# Substitutions in a minibinder against a gammaproteobacterial DNA methyltransferase

The target was a DNA methyltransferase from Gammaproteobacteria, or possibly one domain of it.

Target sequence: PPYLVGFRDRSGRTIAGDVNDDWLQPASNEMYRVLKKDALMVSFYGWNRIDRFMAAWKRAGFSVVGHLVFTKNYTSKAAYVGYRHECAYILAKGRARLPQNPLPDVLG

Starting binder sequence: MEEKIKLAIKFLKSLAPTSPDSDVDVVVIIINSSDTSIVAKIEDGKIEIWKVTKDGEELIKEIDA

The predicted pose of the binder on its target:
Amino acid sequence: PPYLVGFRDRSGRTIAGDVNDDWLQPASNEMYRVLKKDALMVSFYGWNRIDRFMAAWKRAGFSVVGHLVFTKNYTSKAAYVGYRHECAYILAKGRARLPQNPLPDVLG
Amino acid sequence: MEEKIKLAIKFLKSLAPTSPDSDVDVVVIIINSSDTSIVAKIEDGKIEIWKVTKDGEELIKEIDA
Repeated sequence: PPYLVGFRDRSGRTIAGDVNDDWLQPASNEMYRVLKKDALMVSFYGWNRIDRFMAAWKRAGFSVVGHLVFTKNYTSKAAYVGYRHECAYILAKGRARLPQNPLPDVLG
Repeated sequence: MEEKIKLAIKFLKSLAPTSPDSDVDVVVIIINSSDTSIVAKIEDGKIEIWKVTKDGEELIKEIDA
């Protein structure tokens, strides 16, 4: 579909590697632009850079409308804690209709 | 990366029965980086997984929803 073309061009020129969040705002702007009116975007994110993701999403025009946790029955990575889940935000362009039977926000 | 793709597929499959004629479009962003995004969506009763780069977009997987 044509709406995916925006992802191709969302990347601005980037200079530095992991400190480089320059792509995030243009990508968020293009995602917002190409998404259908009143649609939802479910996005995984870098938990340790949530401030950057959140700023970019809100500036692009998204509303933050939910959050999802996907549990794991194993530890996928261990550091200060063992990581046993993945998580994503639910973002809206416009006013997405509420479902009659919403899924639980913790999924296994 | 492959794990998040599995989660996105599972999530979209869970949505299909609850809203078979849903007018709410849902797109899942699995990976989003400066040079690559992996995107999942439901289209015509199928779950499509796309790889999107500056060179173009490529359908990499298609499954019944």

All structures and outcomes were computational predictions, and none was confirmed by experiment.

## 1. I29->L

Introducing I29->L into the starting design left its predicted grip on the target unchanged. In the binder's first strand, I29 lay against target M31, M41 and S43 and formed backbone hydrogen bonds with V42 and F44. Leucine lost M31 but preserved the rest, which probably explains why it was tolerated. The starting design was retained.

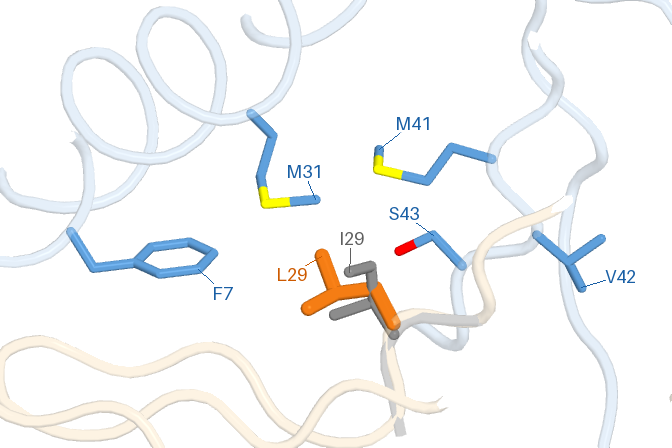
Binder I29->L, with the old side chain in gray, the new one in orange, and target F7, M31, M41, V42 and S43 in blue. Only one of the repeated predictions is pictured each time, with dashes for its possible hydrogen bonds; only those that persist from model to model count as bonds in the text.

## 2. K4->N

For binding to the target, K4->N was predicted to be harmful. K4, in the binder's helix, rested against target F44 and E86, whereas asparagine only grazed them. Lysine's long, positively charged side chain suits a site with both aromatic and acidic residues, and the shorter amide probably lacked the reach. K4 was kept.

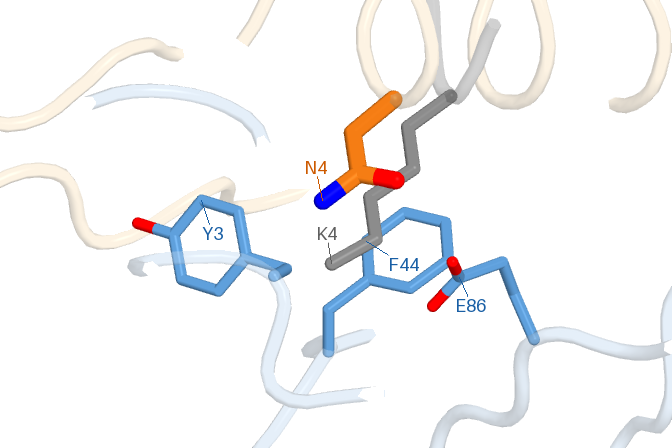
Binder K4->N with target Y3, F44 and E86.

## 3. K4->T

With K4->T, the modelled hold of the binder on the target loosened greatly. Threonine still met target F44 but not E86, and the binder shifted. Binder L7 left target E86, binder F11 left target F70, and binder K10 lost its hydrogen bond to target G108. New contacts from binder L15, I30 and I31 to target P99, F44 and I15, respectively, apparently did not compensate. The substitution was discarded and, like asparagine, suggested that length or positive charge mattered here.

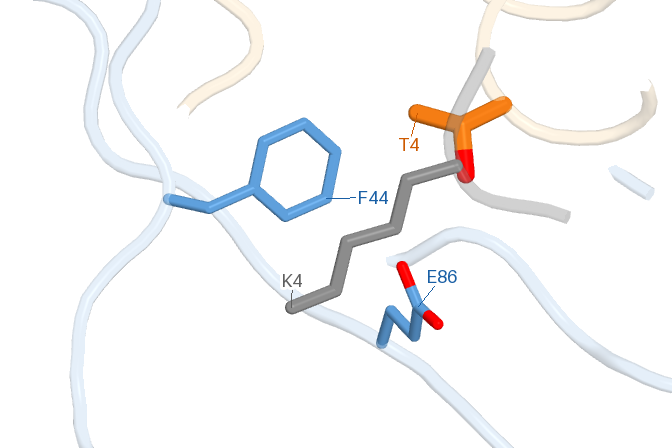
Binder K4->T with target F44 and E86.

## 4. V24->D

For the V24->D variant, binding was expected to be on par with that of the best design so far. V24, in the loop before the binder's first strand, touched target L40 and R97. Aspartate kept only R97, and binder F11 lost target L107. An acid near arginine may have offset the lost nonpolar contact. The substitution was not carried forward.

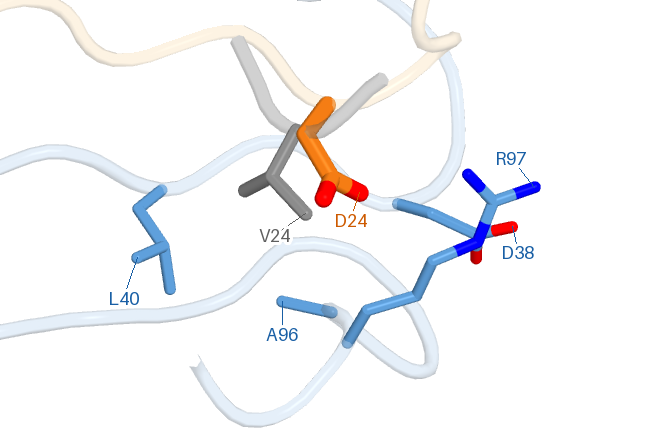
Binder V24->D with target D38, L40, A96 and R97.

## 5. K10->N

The K10->N variant looked, in the prediction, like neither a better nor a worse binder than the best design so far. K10 in the binder's helix donated a hydrogen bond to the backbone of target G108, while asparagine found no lasting partner. That bond therefore seemed to contribute little. The starting design remained in place.

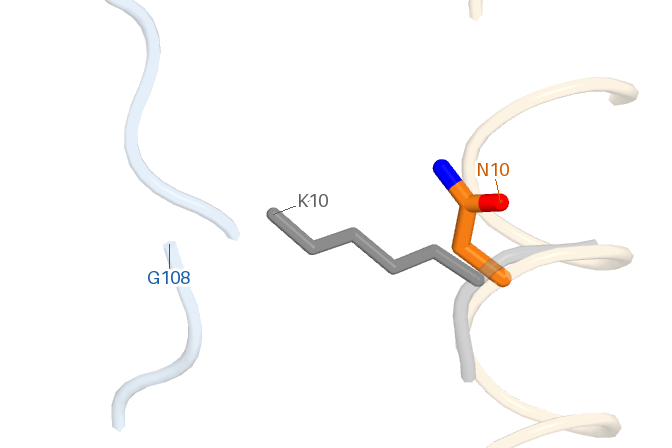
Binder K10->N with target G108.

## 6. D25->V

Grafting D25->V onto the best design so far greatly loosened its predicted grip. Binder D25, just before the first strand, leaned on target K36 and formed a backbone hydrogen bond with target L40. Valine kept neither interaction and merely brushed target L40 and V42 as the binder moved. Binder V24 also lost target L40 and R97, and binder F11 lost target L107. Disturbed pairing at the strand's entrance was a plausible cause, although the contacts did not reveal why valine provoked it. D25 was kept.

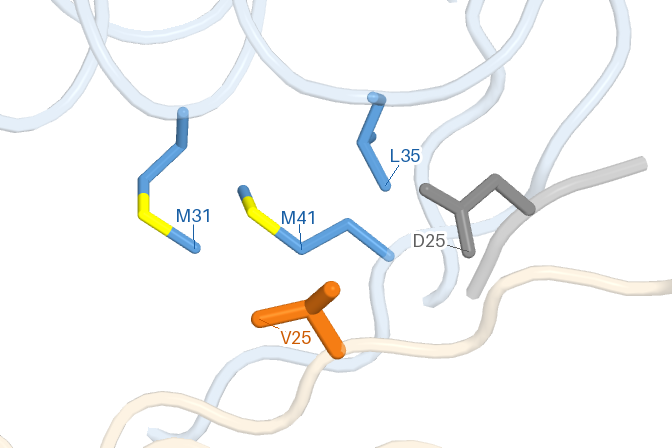
Binder D25->V, with the old binder laid onto the new pose, and target M31, L35 and M41.

## 7. L15->W

For computed binding to the target, L15->W was beneficial. Leucine at this position in the binder's helix contacted target L103, whereas tryptophan reached target L40. Binder L7, V24 and V39 gained contacts with target F44, A96 and L4, respectively, while binder K4 lost target E86 and binder F11 lost target L107. The large indole probably covered the nonpolar surface beside the paired strands more fully. This variant became the best design so far.

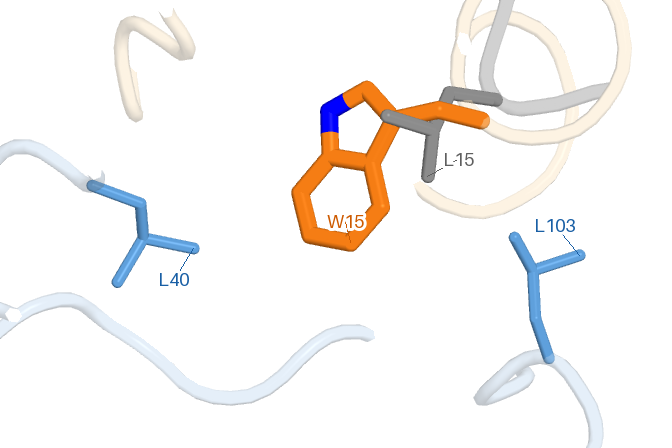
Binder L15->W with target L40 and L103.

## 8. P20->N

With P20->N, the predicted hold of the W15 binder was unchanged. The loop proline only skimmed target Q100, and asparagine made no persistent contact, suggesting a peripheral position. Changes elsewhere ran both ways: binder S33 gained a hydrogen bond to target R8, for example, while binder I29 lost target F7. The substitution was not adopted.

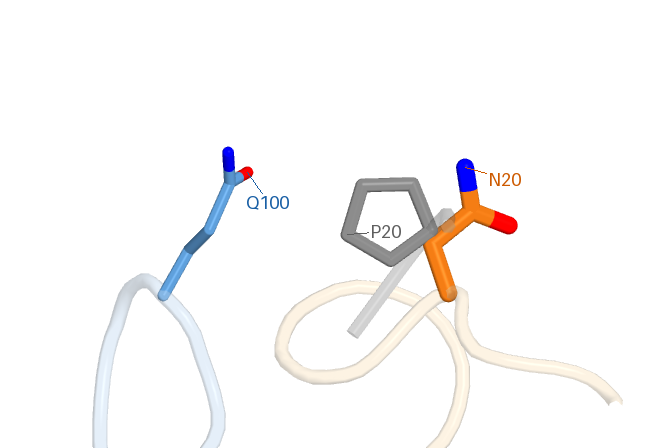
Binder P20->N with target Q100.

## 9. E57->S

For the E57->S variant, binding was expected to match that of the best design so far. In that design, E57 on the binder's fourth strand made only glancing contact with target P1, V5 and R8. Serine settled against V5, while binder V27, I29 and S33 lost interactions with target Y3, F7 and R10, respectively. The negative charge appeared dispensable, but with no gain from removing it, E57 stayed.

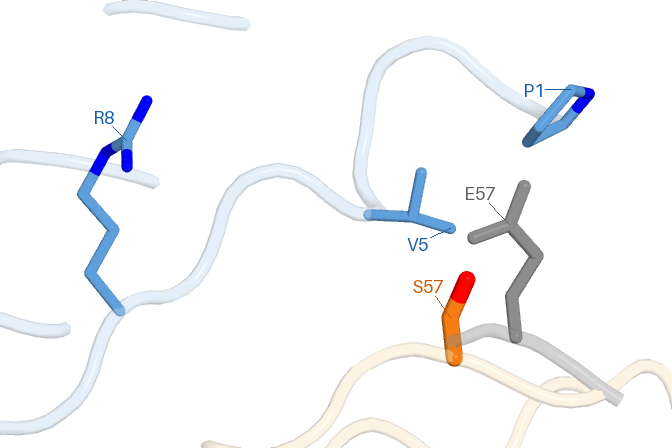
Binder E57->S with target P1, V5 and R8.

## 10. D35->E

The D35->E variant was modelled as no better and no worse a binder than the best design so far. Aspartate in this binder loop scarcely reached target R10, and the longer glutamate formed no stable contact, so extending the acid did not produce a salt bridge. Elsewhere, binder T18 engaged target Q100 and N101, and binder V24 lost target A96. D35 was retained.

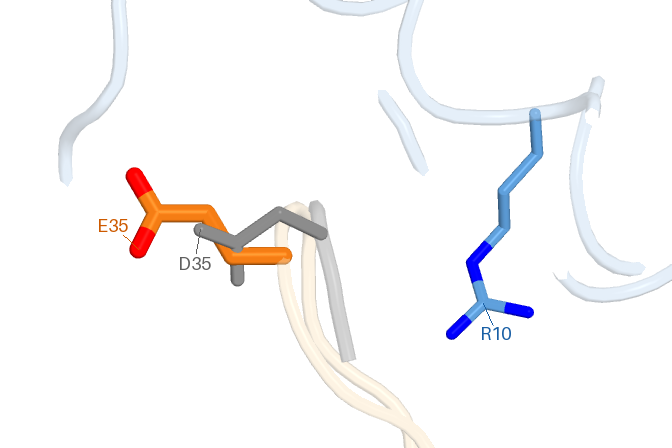
Binder D35->E with target R10.

## 11. V24->I

Adding V24->I to the best design so far left its computed grip unchanged. Isoleucine in this loop kept target L40 and R97 and exchanged A96 for P99. Binder K4 regained target E86, and binder T18 met target N101. The slightly larger side chain seemed to do much the same job as valine and was not carried forward.

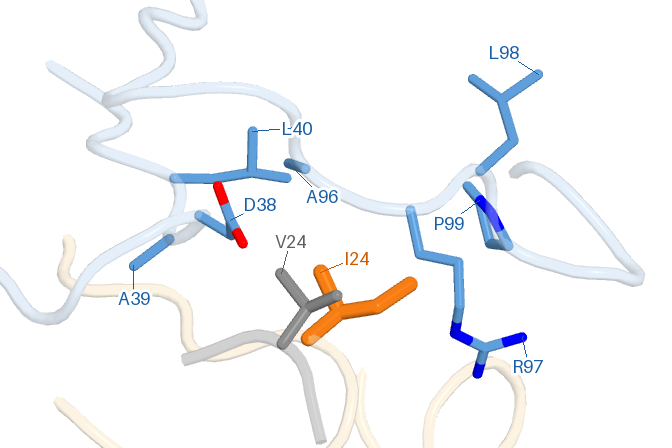
Binder V24->I with target residues including L40, A96, R97 and P99.

## 12. E57->D

For predicted binding, E57->D was inconsequential. The shorter acid lay against target L4 in place of glutamate's marginal contacts. Binder S33 and S37 lost their hydrogen bonds to target R10, and binder I29 lost target F7. Together with the serine result, this suggested that binder position 57 placed few demands on its side chain. E57 was again kept.

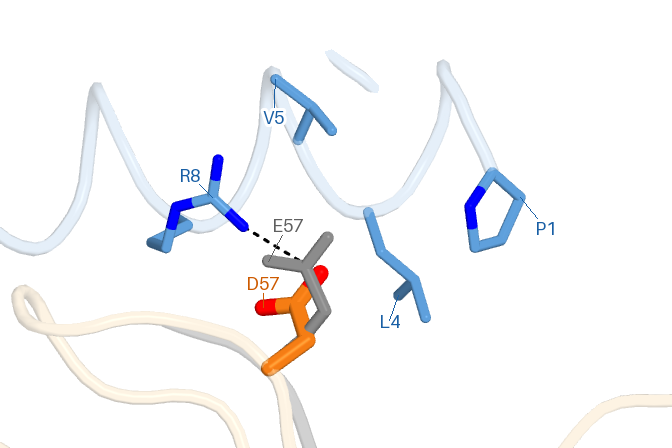
Binder E57->D with target P1, L4, V5 and R8.

## 13. T18->L

With T18->L, the binder's modelled hold on the target stayed about the same. Threonine, at the end of the binder's helix, touched target L103, and leucine reached N101 as well. Binder V27 and V39 meanwhile lost target Y3 and L4, respectively. Extra nonpolar bulk probably offered little beside a polar asparagine, and T18 was retained.

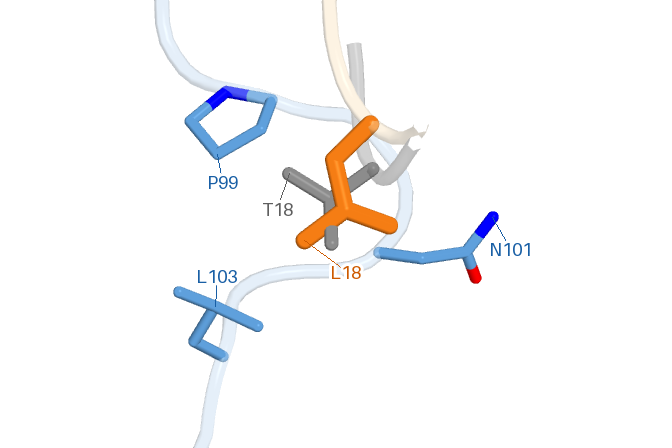
Binder T18->L with target P99, N101 and L103.

## 14. I29->L

For the I29->L variant, now made alongside W15, binding was expected to be level with that of the best design so far. Leucine again preserved the backbone bonds to target V42 and F44 and the contacts with M41 and S43, while losing M31 and F7. The repeated result suggested that either aliphatic shape served as long as the strands stayed paired. I29 was kept.

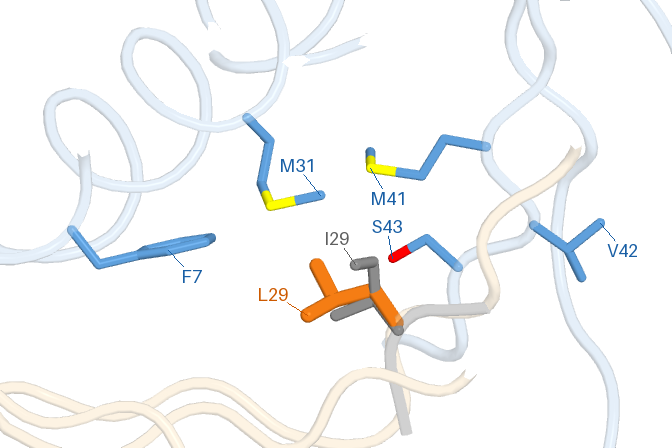
Binder I29->L with target F7, M31, M41, V42 and S43.

## 15. I31->P

In the prediction, the I31->P variant looked like a better binder than the best design so far. I31, late in the binder's first strand, had no consistent target contact, whereas proline nestled against target W23, F44 and F53. Proline rings often stack well on aromatic side chains, which may account for the gain.

Binder V28 also gained target F44, and binder T18 gained a backbone hydrogen bond with target Q100 and a contact with N101. Binder V24, I29 and S33 lost interactions with target A96, F7 and R10, respectively. P31 was carried forward together with W15.

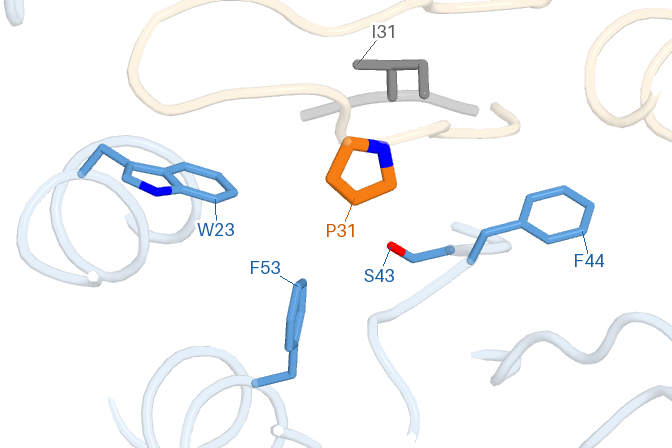
Binder I31->P with target W23, S43, F44 and F53.

## 16. D25->P

Grafting D25->P onto the best design so far made no appreciable difference to its predicted grip. Proline kept the contact with target K36, added A39 and preserved the backbone hydrogen bond with L40, presumably through its carbonyl, since proline has no amide hydrogen. The contrast with valine suggested that backbone geometry mattered more than charge in this loop, although the two were tested in different backgrounds. The substitution was not adopted.

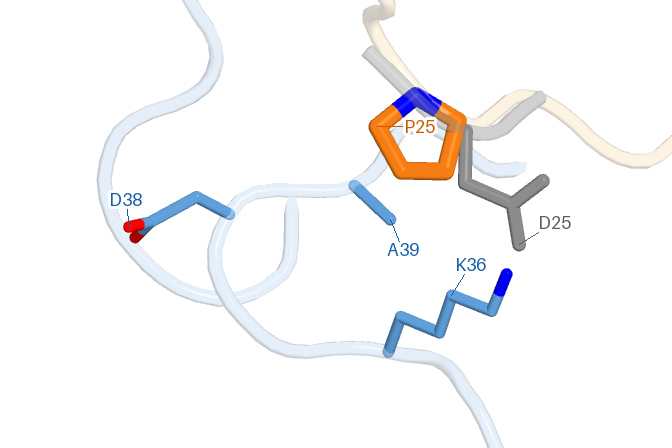
Binder D25->P with target K36, D38 and A39.

## Final design and target preferences

The best design overall carried L15->W and I31->P. It was predicted to bind far better than the starting design, and its interface was modelled with confidence.

Final binder sequence: MEEKIKLAIKFLKSWAPTSPDSDVDVVVIIPNSSDTSIVAKIEDGKIEIWKVTKDGEELIKEIDA

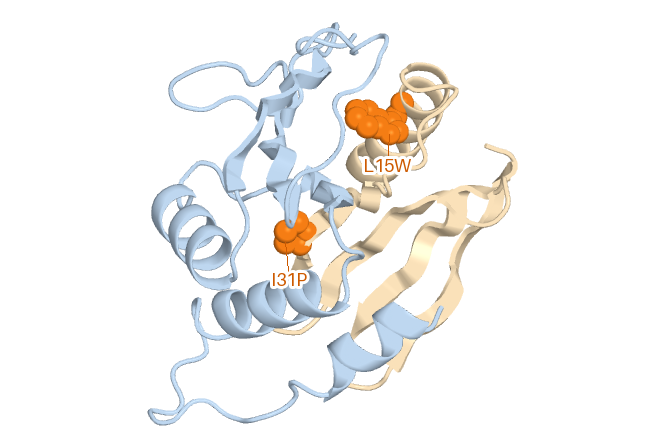
The final complex, with the target in pale blue, the binder in pale orange and the side chains that differ from the start as orange spheres.

The predictions favored a binder whose backbone at positions 25, 27 and 29 paired with target L40, V42 and F44, with aliphatic side chains along the strand. From the binder's helix, nonpolar L7 and F11, neither of which was varied, together covered target V42, F44, L68, F70 and L103. The preferred side chains were a long, positive lysine at binder position 4 near target F44 and E86, a large aromatic at 15 against target L40, and proline at 31 among target W23, F44 and F53.

Binder positions 10, 18, 20, 24, 29, 35 and 57 tolerated the substitutions tried without benefit, as position 25 did proline. The predictions disfavored short, neutral replacements at position 4 and valine at 25, with the largest losses accompanying a shift of the binder on the target.